The starting design is a 65-residue helical minibinder that lays its second helix across the strands of its target, a DUF5640 domain-containing protein from Bacilli. All structures and binding effects reported here come from computation, not from measurement.

Target sequence: MSCFAFFTIFLLTACGASTQDNLQSQKWNVVATNGEAYTASFGQDTITFTFAGISMGFSYSIDGDVLTMERQDSDEGPISFNIEKNSDEYTFTAQTEDVKDQYGDLTLSEAK

Starting design: SRESTIEEIESTIEQIEETIRIMIELREEILAQGGDNPELMSQFWDNNFLLHKLLRRLRRALAQL

The two are predicted to dock like this:
Amino acid sequence: MSCFAFFTIFLLTACGASTQDNLQSQKWNVVATNGEAYTASFGQDTITFTFAGISMGFSYSIDGDVLTMERQDSDEGPISFNIEKNSDEYTFTAQTEDVKDQYGDLTLSEAK
Amino acid sequence: SRESTIEEIESTIEQIEETIRIMIELREEILAQGGDNPELMSQFWDNNFLLHKLLRRLRRALAQL
């Protein structure tokens, strides 16, 4: 029956779109395993991190459970994290030791 | 001596904190003058990140004395 198929498509679409939309919906407090704290604001294609009074924009994309970002003003290679949602928080786990050493693993919670 | 080492670490921390404050003031002044040099702004980010990393290490060392 076409109603059942329509309902199934609707459910799959809603689940598949929520990570980037949810990240974009608010500002985030970020705590890193390297001991640093940030704030993050997700735009359409740019994350603005603010670290200790200085802000920097990174271009980003999300593909499945992987966030990849790059500095817009540098030839530094891509910076990649695995995304996990834990209740009202997100965990970004560094994909490489270099990223983990420089940025750490990140825990994002709602900014107030 | 241990006391002399503590004093040197504390002094170094204070100097780094002052350097960070001056750097942030300079960055804000450059931005206020219409400075949009991406390489310079990237250097402020890198230096800020590095200086805070050093502060964390010094504070950890101090806590172990």
């Amino acid at each position: 029956m076409s109603c059942f198929a329509f309902f199934t498509i609707f459910l799959l679409t809603a689940c598949g779109a929520s990570t980037q939309d949810n990240l974009q919906s608010q500002k985030w407090n970020v705590v890193a395993t390297n001991g640093e704290a940030y704030t993050a604001s997700f735009g359409q294609d740019t994350i603005t991190f603010t670290f200790a009074g200085i802000s920097m924009g990174f271009s980003y994309s999300i593909d499945g459970d992987v966030l990849t970002m790059e500095r817009q003003d540098s030839d530094e290679g891509p910076i990649s994290f695995n995304i996990e949602k834990n209740s009202d928080e997100y965990t970004f786990t560094a994909q490489t030791e270099d990223v983990k050493d420089q940025y750490g693993d990140l825990t994002l919670s709602e900014a107030k | 001596s241990r006391e002399s080492t503590i004093e040197e670490i504390e002094s170094t921390i204070e100097q780094i904190e002052e350097t960070i404050r001056i750097m942030i003031e300079l960055r804000e002044e450059i931005l206020a003058q219409g400075g949009d040099n991406p390489e310079l702004m990237s250097q402020f980010w890198d230096n800020n990140f590095l200086l805070h990393k050093l502060l964390r290490r010094l504070r950890r060392a101090l806590a172990q004395l």

On the second helix, binder W45 rests against target F49, F51, I54, S55, M56 and F58, a largely hydrophobic patch. Binder N48, F49 and H52 gather around target F51. Polar contacts flank this centre: binder S42 and D46 engage target R71, while binder R56 forms a salt bridge with target E36. From the first helix, binder R27 leans on target I54. This design is the initial running best.

## Design 1: P38V and N48Y

The binder carrying P38V and N48Y is predicted to underperform the running best in binding the target. Binder P38 only grazes target D73, whereas binder N48 hydrogen-bonds to the backbone of target F51 and lies against I54. The variant has no reliable placement, and either edit could be responsible.

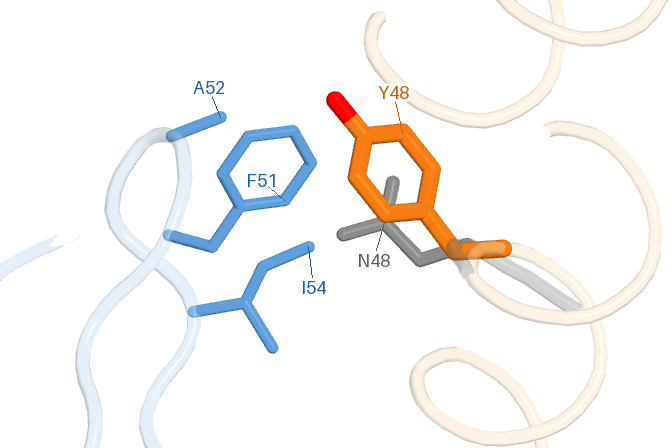
N48Y near target F51, A52 and I54, with the old side chain in gray, the new one in orange and target residues in blue. In every panel, a dashed line is a polar contact in that particular model; the text follows the consensus of the predictions, so the two can differ.

## Design 2: N48Y

Bearing N48Y alone, the binder is expected to stick to the target worse than the running best. Its position is again uncertain. Among these neighbours, exchanging a small amide for a bulky phenol may sacrifice the hydrogen bond to target F51 without compensation.

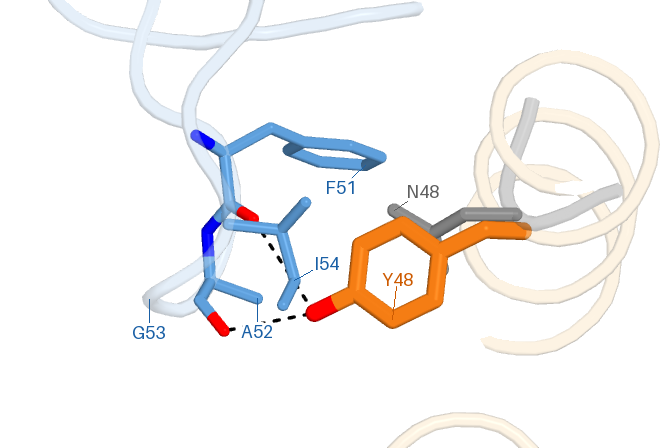
N48Y beside target F51, A52, G53 and I54.

## Design 3: W45I

After W45I, predicted binding deteriorates. No dependable binding mode emerges. Isoleucine is still hydrophobic, but it probably cannot cover the broad surface that the indole spans from target F49 and F51 to M56 and F58.

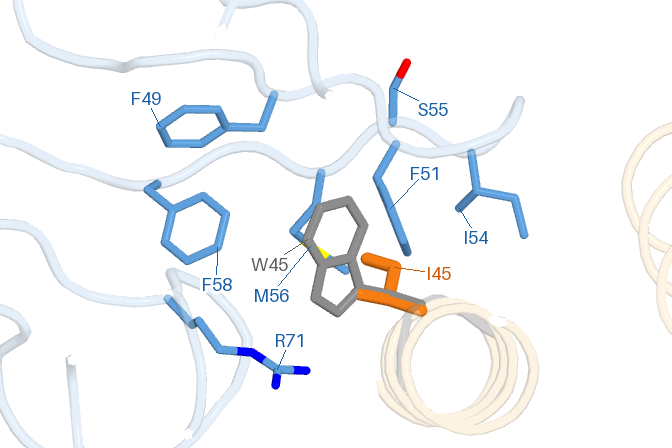
W45I laid onto the earlier design's pose, with target F49, F51, I54, S55, M56, F58 and R71.

## Design 4: D46E and R56I

In the variant with D46E and R56I, the modelled interaction is weakened. The edits alter the salt bridges at both flanks, and the binder finds no clear position. Glutamate keeps the charge facing target R71 but lengthens the side chain. Isoleucine can neither pair with target E36 nor replace arginine's hydrogen bond to the backbone of target N34. Their separate costs are unknown.

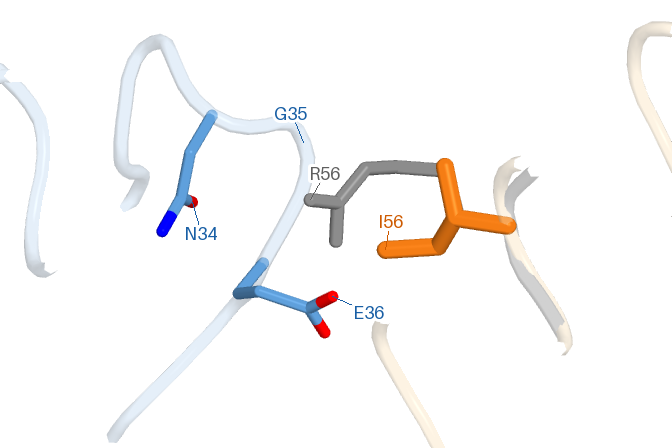
R56I superimposed on the earlier pose, beside target N34, G35 and E36.

## Design 5: M41Q and N48Y

Comparing M41Q plus N48Y with the running best, the predicted advantage goes to the running best. Binder M41 only brushes target M56, and the variant cannot be placed with confidence. Since N48Y is already unfavorable alone, this says little about glutamine.

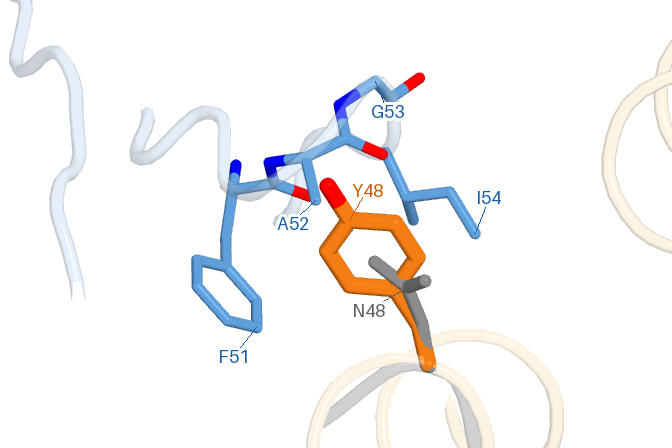
N48Y overlaid on the earlier pose, with target F51, A52, G53 and I54.

## Design 6: N48Y and F49K

The binder carrying N48Y and F49K is predicted to outperform the running best by a wide margin. Binder F49 lay against target Y38, F51 and Q102. The lysine still touches Y38 and F51, but adds a salt bridge to target E36 and a hydrogen bond to Y38. Binder Y48 now covers target F51, A52 and I54 and hydrogen-bonds to the backbone of A52.

Elsewhere, binder R56 gives up its salt bridge to target E36, binder F44 meets target I54, and binder R27 bonds to the backbone of target S55. Comparison with design 2 shows that F49K turns the tyrosine variant from a loss into a gain, although lysine is not tested alone. Its long stem and charged tip plausibly suit a spot where aromatic rings border an acid. Both edits are carried forward.

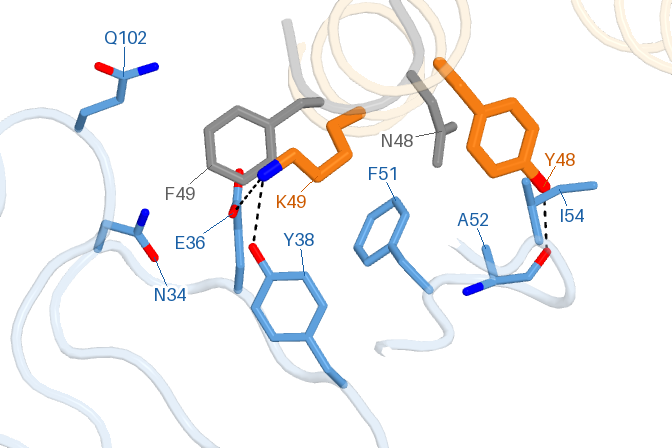
F49K and N48Y among target N34, E36, Y38, F51, A52, I54 and Q102.

## Design 7: K49H

With K49H, the binder is expected to stick far worse than the running best. Its placement becomes unreliable. Histidine is shorter and mostly neutral, so it probably cannot reproduce lysine's bonds to target E36 and Y38.

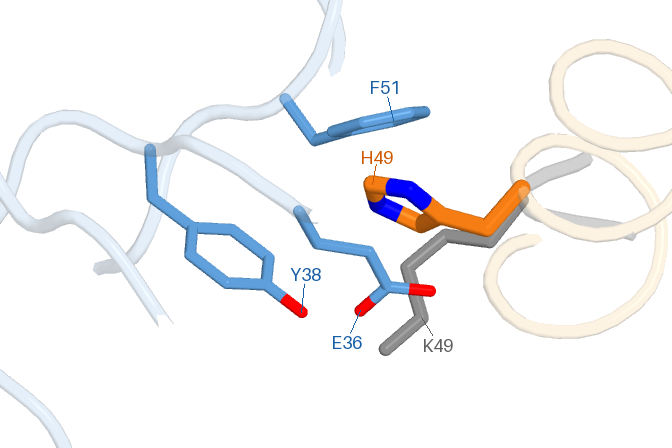
K49H laid onto the earlier pose, with target E36, Y38 and F51.

## Design 8: P38V and M41Q

After P38V and M41Q, computed binding deteriorates sharply. In the running best, binder P38 rests on target Q72 and D73, while binder M41 scarcely meets target M56. The variant has no settled orientation, and these modest contacts do not explain so large a loss.

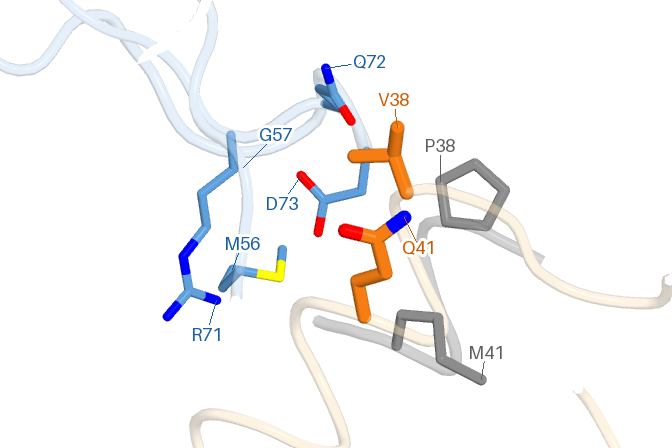
M41Q and P38V superimposed on the earlier pose, near target M56, G57, R71, Q72 and D73.

## Design 9: L31F and M41Q

In the variant with L31F and M41Q, the predicted interaction is greatly weakened. Binder L31, on the first helix, has no lasting target contact, and binder M41 very little. No trustworthy complex emerges, and the contacts offer no explanation.

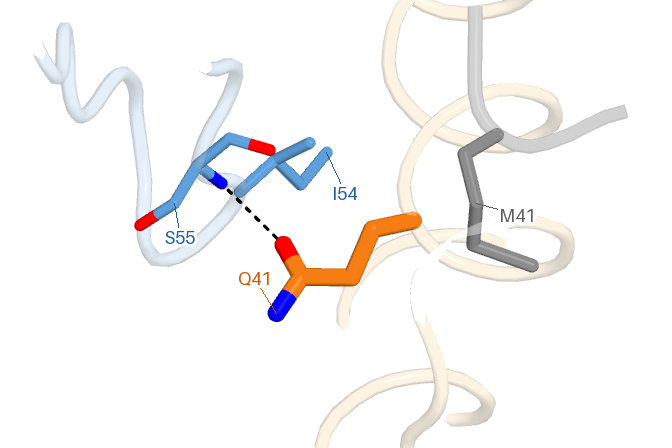
M41Q near target I54 and S55.

## Design 10: R27I and F44L

Setting R27I plus F44L against the running best, the prediction strongly favors the running best. Both original residues touch target I54, and the arginine also bonds to the backbone of target S55. Isoleucine cannot make that side-chain bond, and leucine offers less surface than phenylalanine. Either change might account for the uncertain placement.

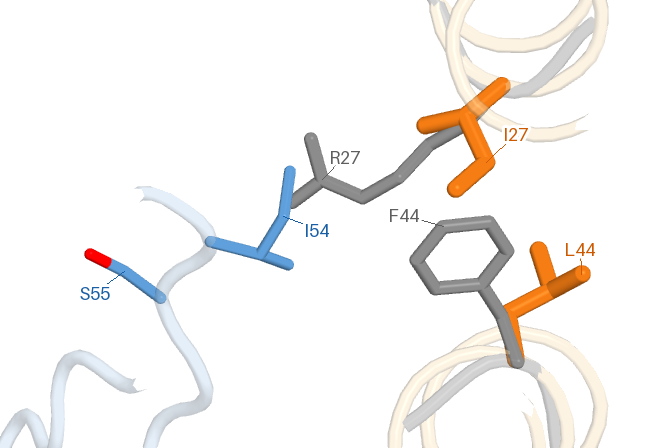
R27I and F44L overlaid on the earlier pose, beside target I54 and S55.

## Design 11: P38N and K49H

The binder carrying P38N and K49H is predicted to fall far short of the running best. It has no convincing position on the target. Histidine again displaces the lysine paired with target E36, a change costly enough alone to mask any effect of asparagine near target Q72 and D73.

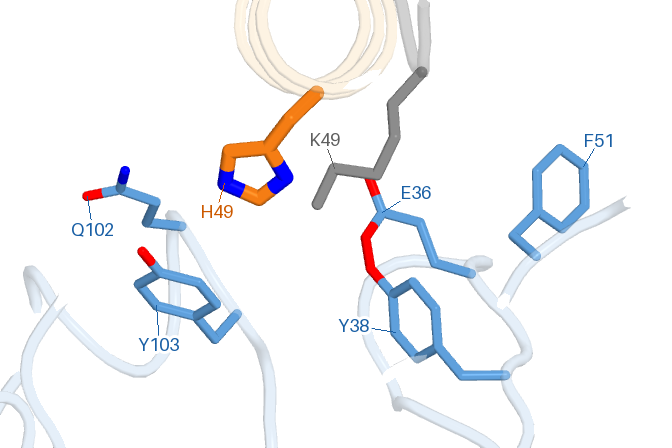
K49H with target E36, Y38, F51, Q102 and Y103.

## Design 12: E39F and K49E

Bearing E39F and K49E, the binder is expected to stick much less well than the running best. Binder E39 only skims target D73, whereas K49E puts a negative charge opposite target E36. Repulsion is a plausible reason for the unresolved binding mode, though the phenylalanine may contribute.

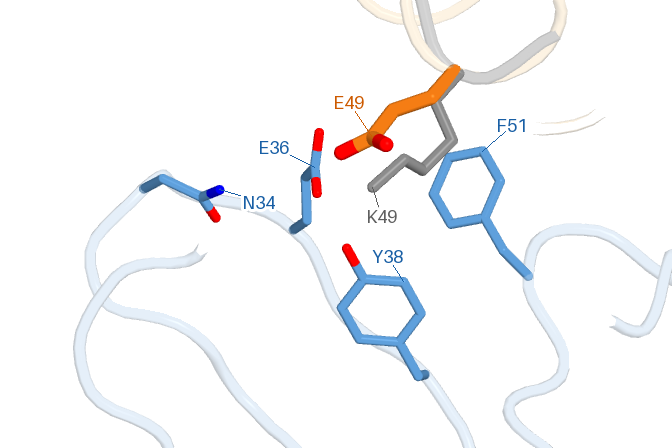
K49E laid onto the earlier pose, with target N34, E36, Y38 and F51.

## Design 13: W45L and K49E

After W45L and K49E, modelled binding deteriorates markedly. Leucine shrinks the side chain covering the target's hydrophobic patch, while glutamate reverses the charge facing target E36. The variant cannot be positioned reliably, and both edits are reasonable suspects.

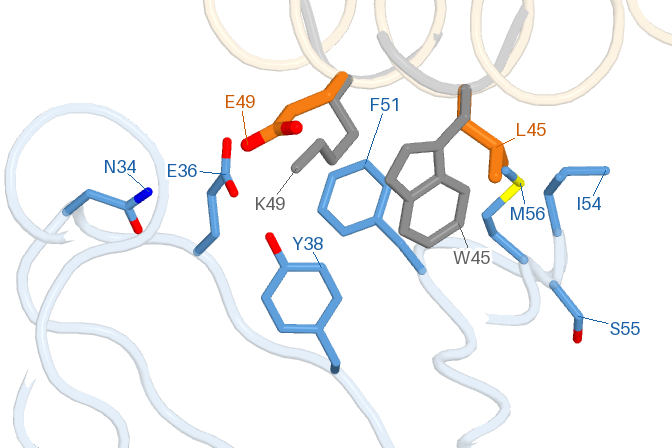
W45L and K49E superimposed on the earlier pose, among target N34, E36, Y38, F51, I54, S55 and M56.

## Design 14: P38I and E39R

In the variant with P38I and E39R, the predicted interaction is strengthened. Isoleucine keeps proline's contacts with target Q72 and D73. Arginine replaces an acid that grazed target D73 and forms a salt bridge with target D75, while binder R27 loses its bond to target S55. A positive charge should suit this acidic stretch, but neither edit is isolated. Both pass into the new running best.

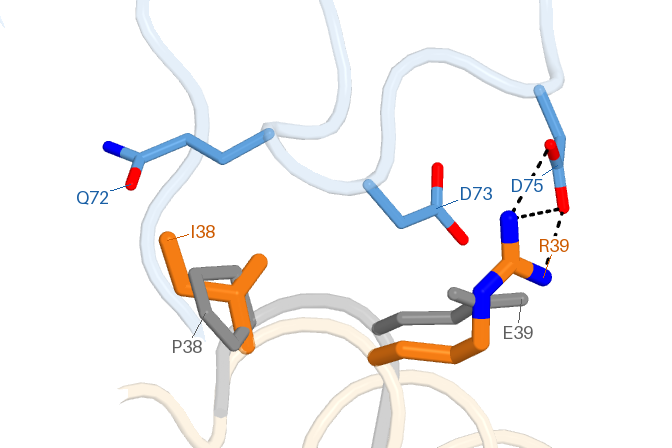
P38I and E39R beside target Q72, D73 and D75.

## Design 15: R27D and R39E

Between R27D plus R39E and the running best, the running best holds a large predicted advantage. Aspartate is short and poorly suited to replacing arginine's stem against target I54. Glutamate puts a like charge where arginine paired with target D75. The binder's position becomes doubtful, and the two effects cannot be separated.

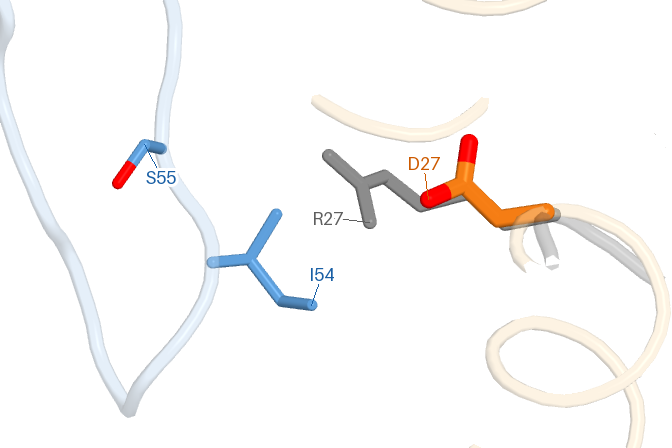
R27D overlaid on the earlier pose, near target I54 and S55.

## Design 16: S42A and Q43E

The binder carrying S42A and Q43E is predicted to underperform the running best. Alanine preserves the backbone hydrogen bond with target R71 but loses serine's side-chain bonds to target R71 and D73, along with its packing against D73. Binder position 43 makes no persistent contact before or after. The missing hydroxyl is the likelier cause, although the added charge could matter.

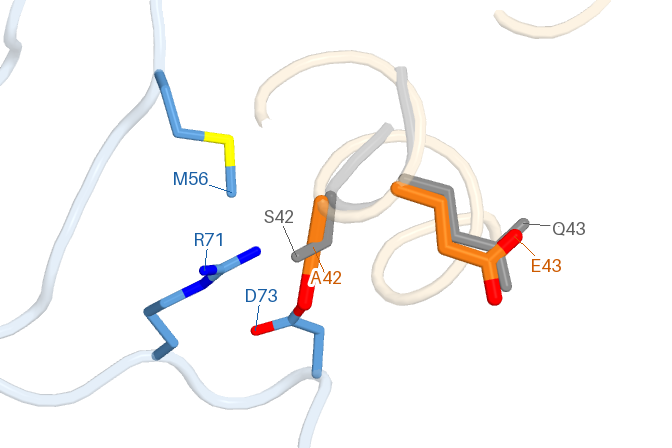
S42A and Q43E with target M56, R71 and D73.

## Design 17: H52Y

With H52Y, the binder is expected to stick far worse than the running best. Tyrosine touches target F51 and A52 just as histidine does, while binder S42, farther along the helix, loses its backbone bond with target R71. The larger ring may nudge the helix, but the contacts do not fully explain the drop.

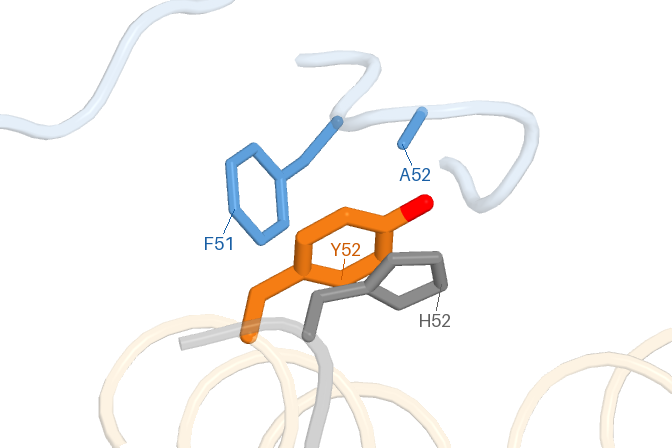
H52Y beside target F51 and A52.

## Design 18: M41Q

After M41Q alone, predicted binding improves. Where methionine only brushed target M56, glutamine lies against target I54, and the pose shifts. Binder I30 gains contact with target I54, binder F44 reaches target F51, and binder R27 bonds to the backbone of target A52. In exchange, binder I38 leaves target Q72, and hydrogen bonds are lost between binder S42's backbone and target R71 and between binder Y48 and target A52.

The benefit seems to come from this reseating. Because M41Q also appears in the less favorable designs 5, 8 and 9, its value probably depends on the accompanying residues. Here it is kept.

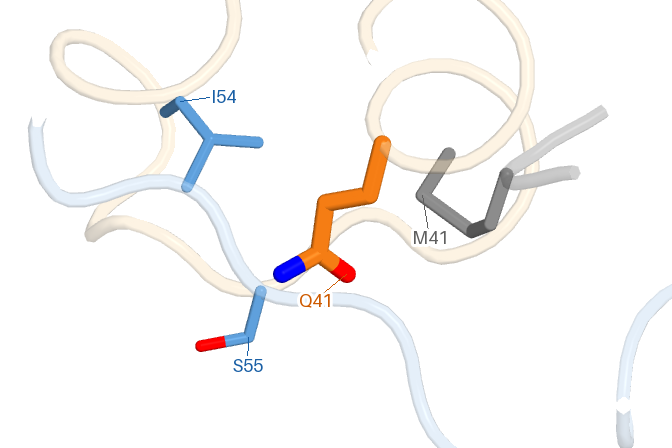
M41Q next to target I54 and S55.

## What the target wants from a binder

Design 18 is the overall best, combining P38I, E39R, M41Q, N48Y and F49K. It is predicted to bind far better than the starting design, with a confidently modelled interface.

Final design: SRESTIEEIESTIEQIEETIRIMIELREEILAQGGDNIRLQSQFWDNYKLLHKLLRRLRRALAQL

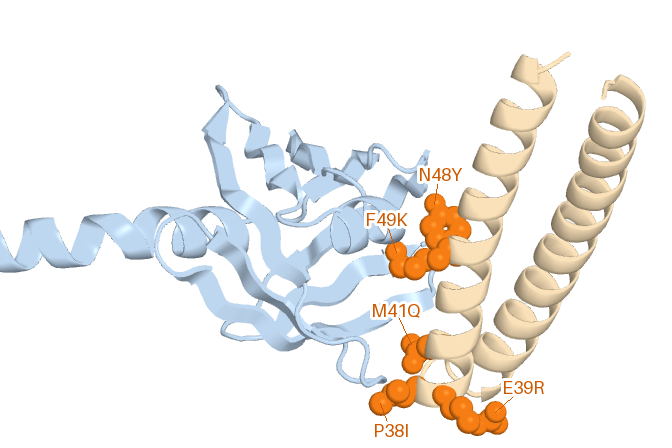
The whole final complex, with the target in pale blue, the binder in pale orange and side chains that differ from the start as orange spheres.

The predictions favor a broad aromatic at binder position 45, where tryptophan covers the patch around target F49, F51 and M56 and, in the final pose, bonds to the backbone of I54. Binder R27, I30, Q41 and F44 surround target I54. At binder position 49 they favor a long, positive side chain: lysine pairs with target E36 and finally also reaches Q102 and Y103. Tyrosine at binder position 48, ending against target E36 and F51, is favored only in the company of that lysine.

At one flank, the favored designs retain the hydroxyl of binder S42 for target R71 and D73, and the short acid D46 for R71. Binder I38 and R39 are favored as a pair, though the salt bridge to target D75 is not among the final contacts. At the other flank, binder H52 and R56 bond to the backbones of target G35 and N34, respectively.

The predictions argue against a smaller aliphatic residue at binder position 45, histidine at 49 and tyrosine at 52. With less certainty, since the edits come in pairs, they also discourage acids facing target E36 or D75, and the loss of binder R27 or the S42 hydroxyl.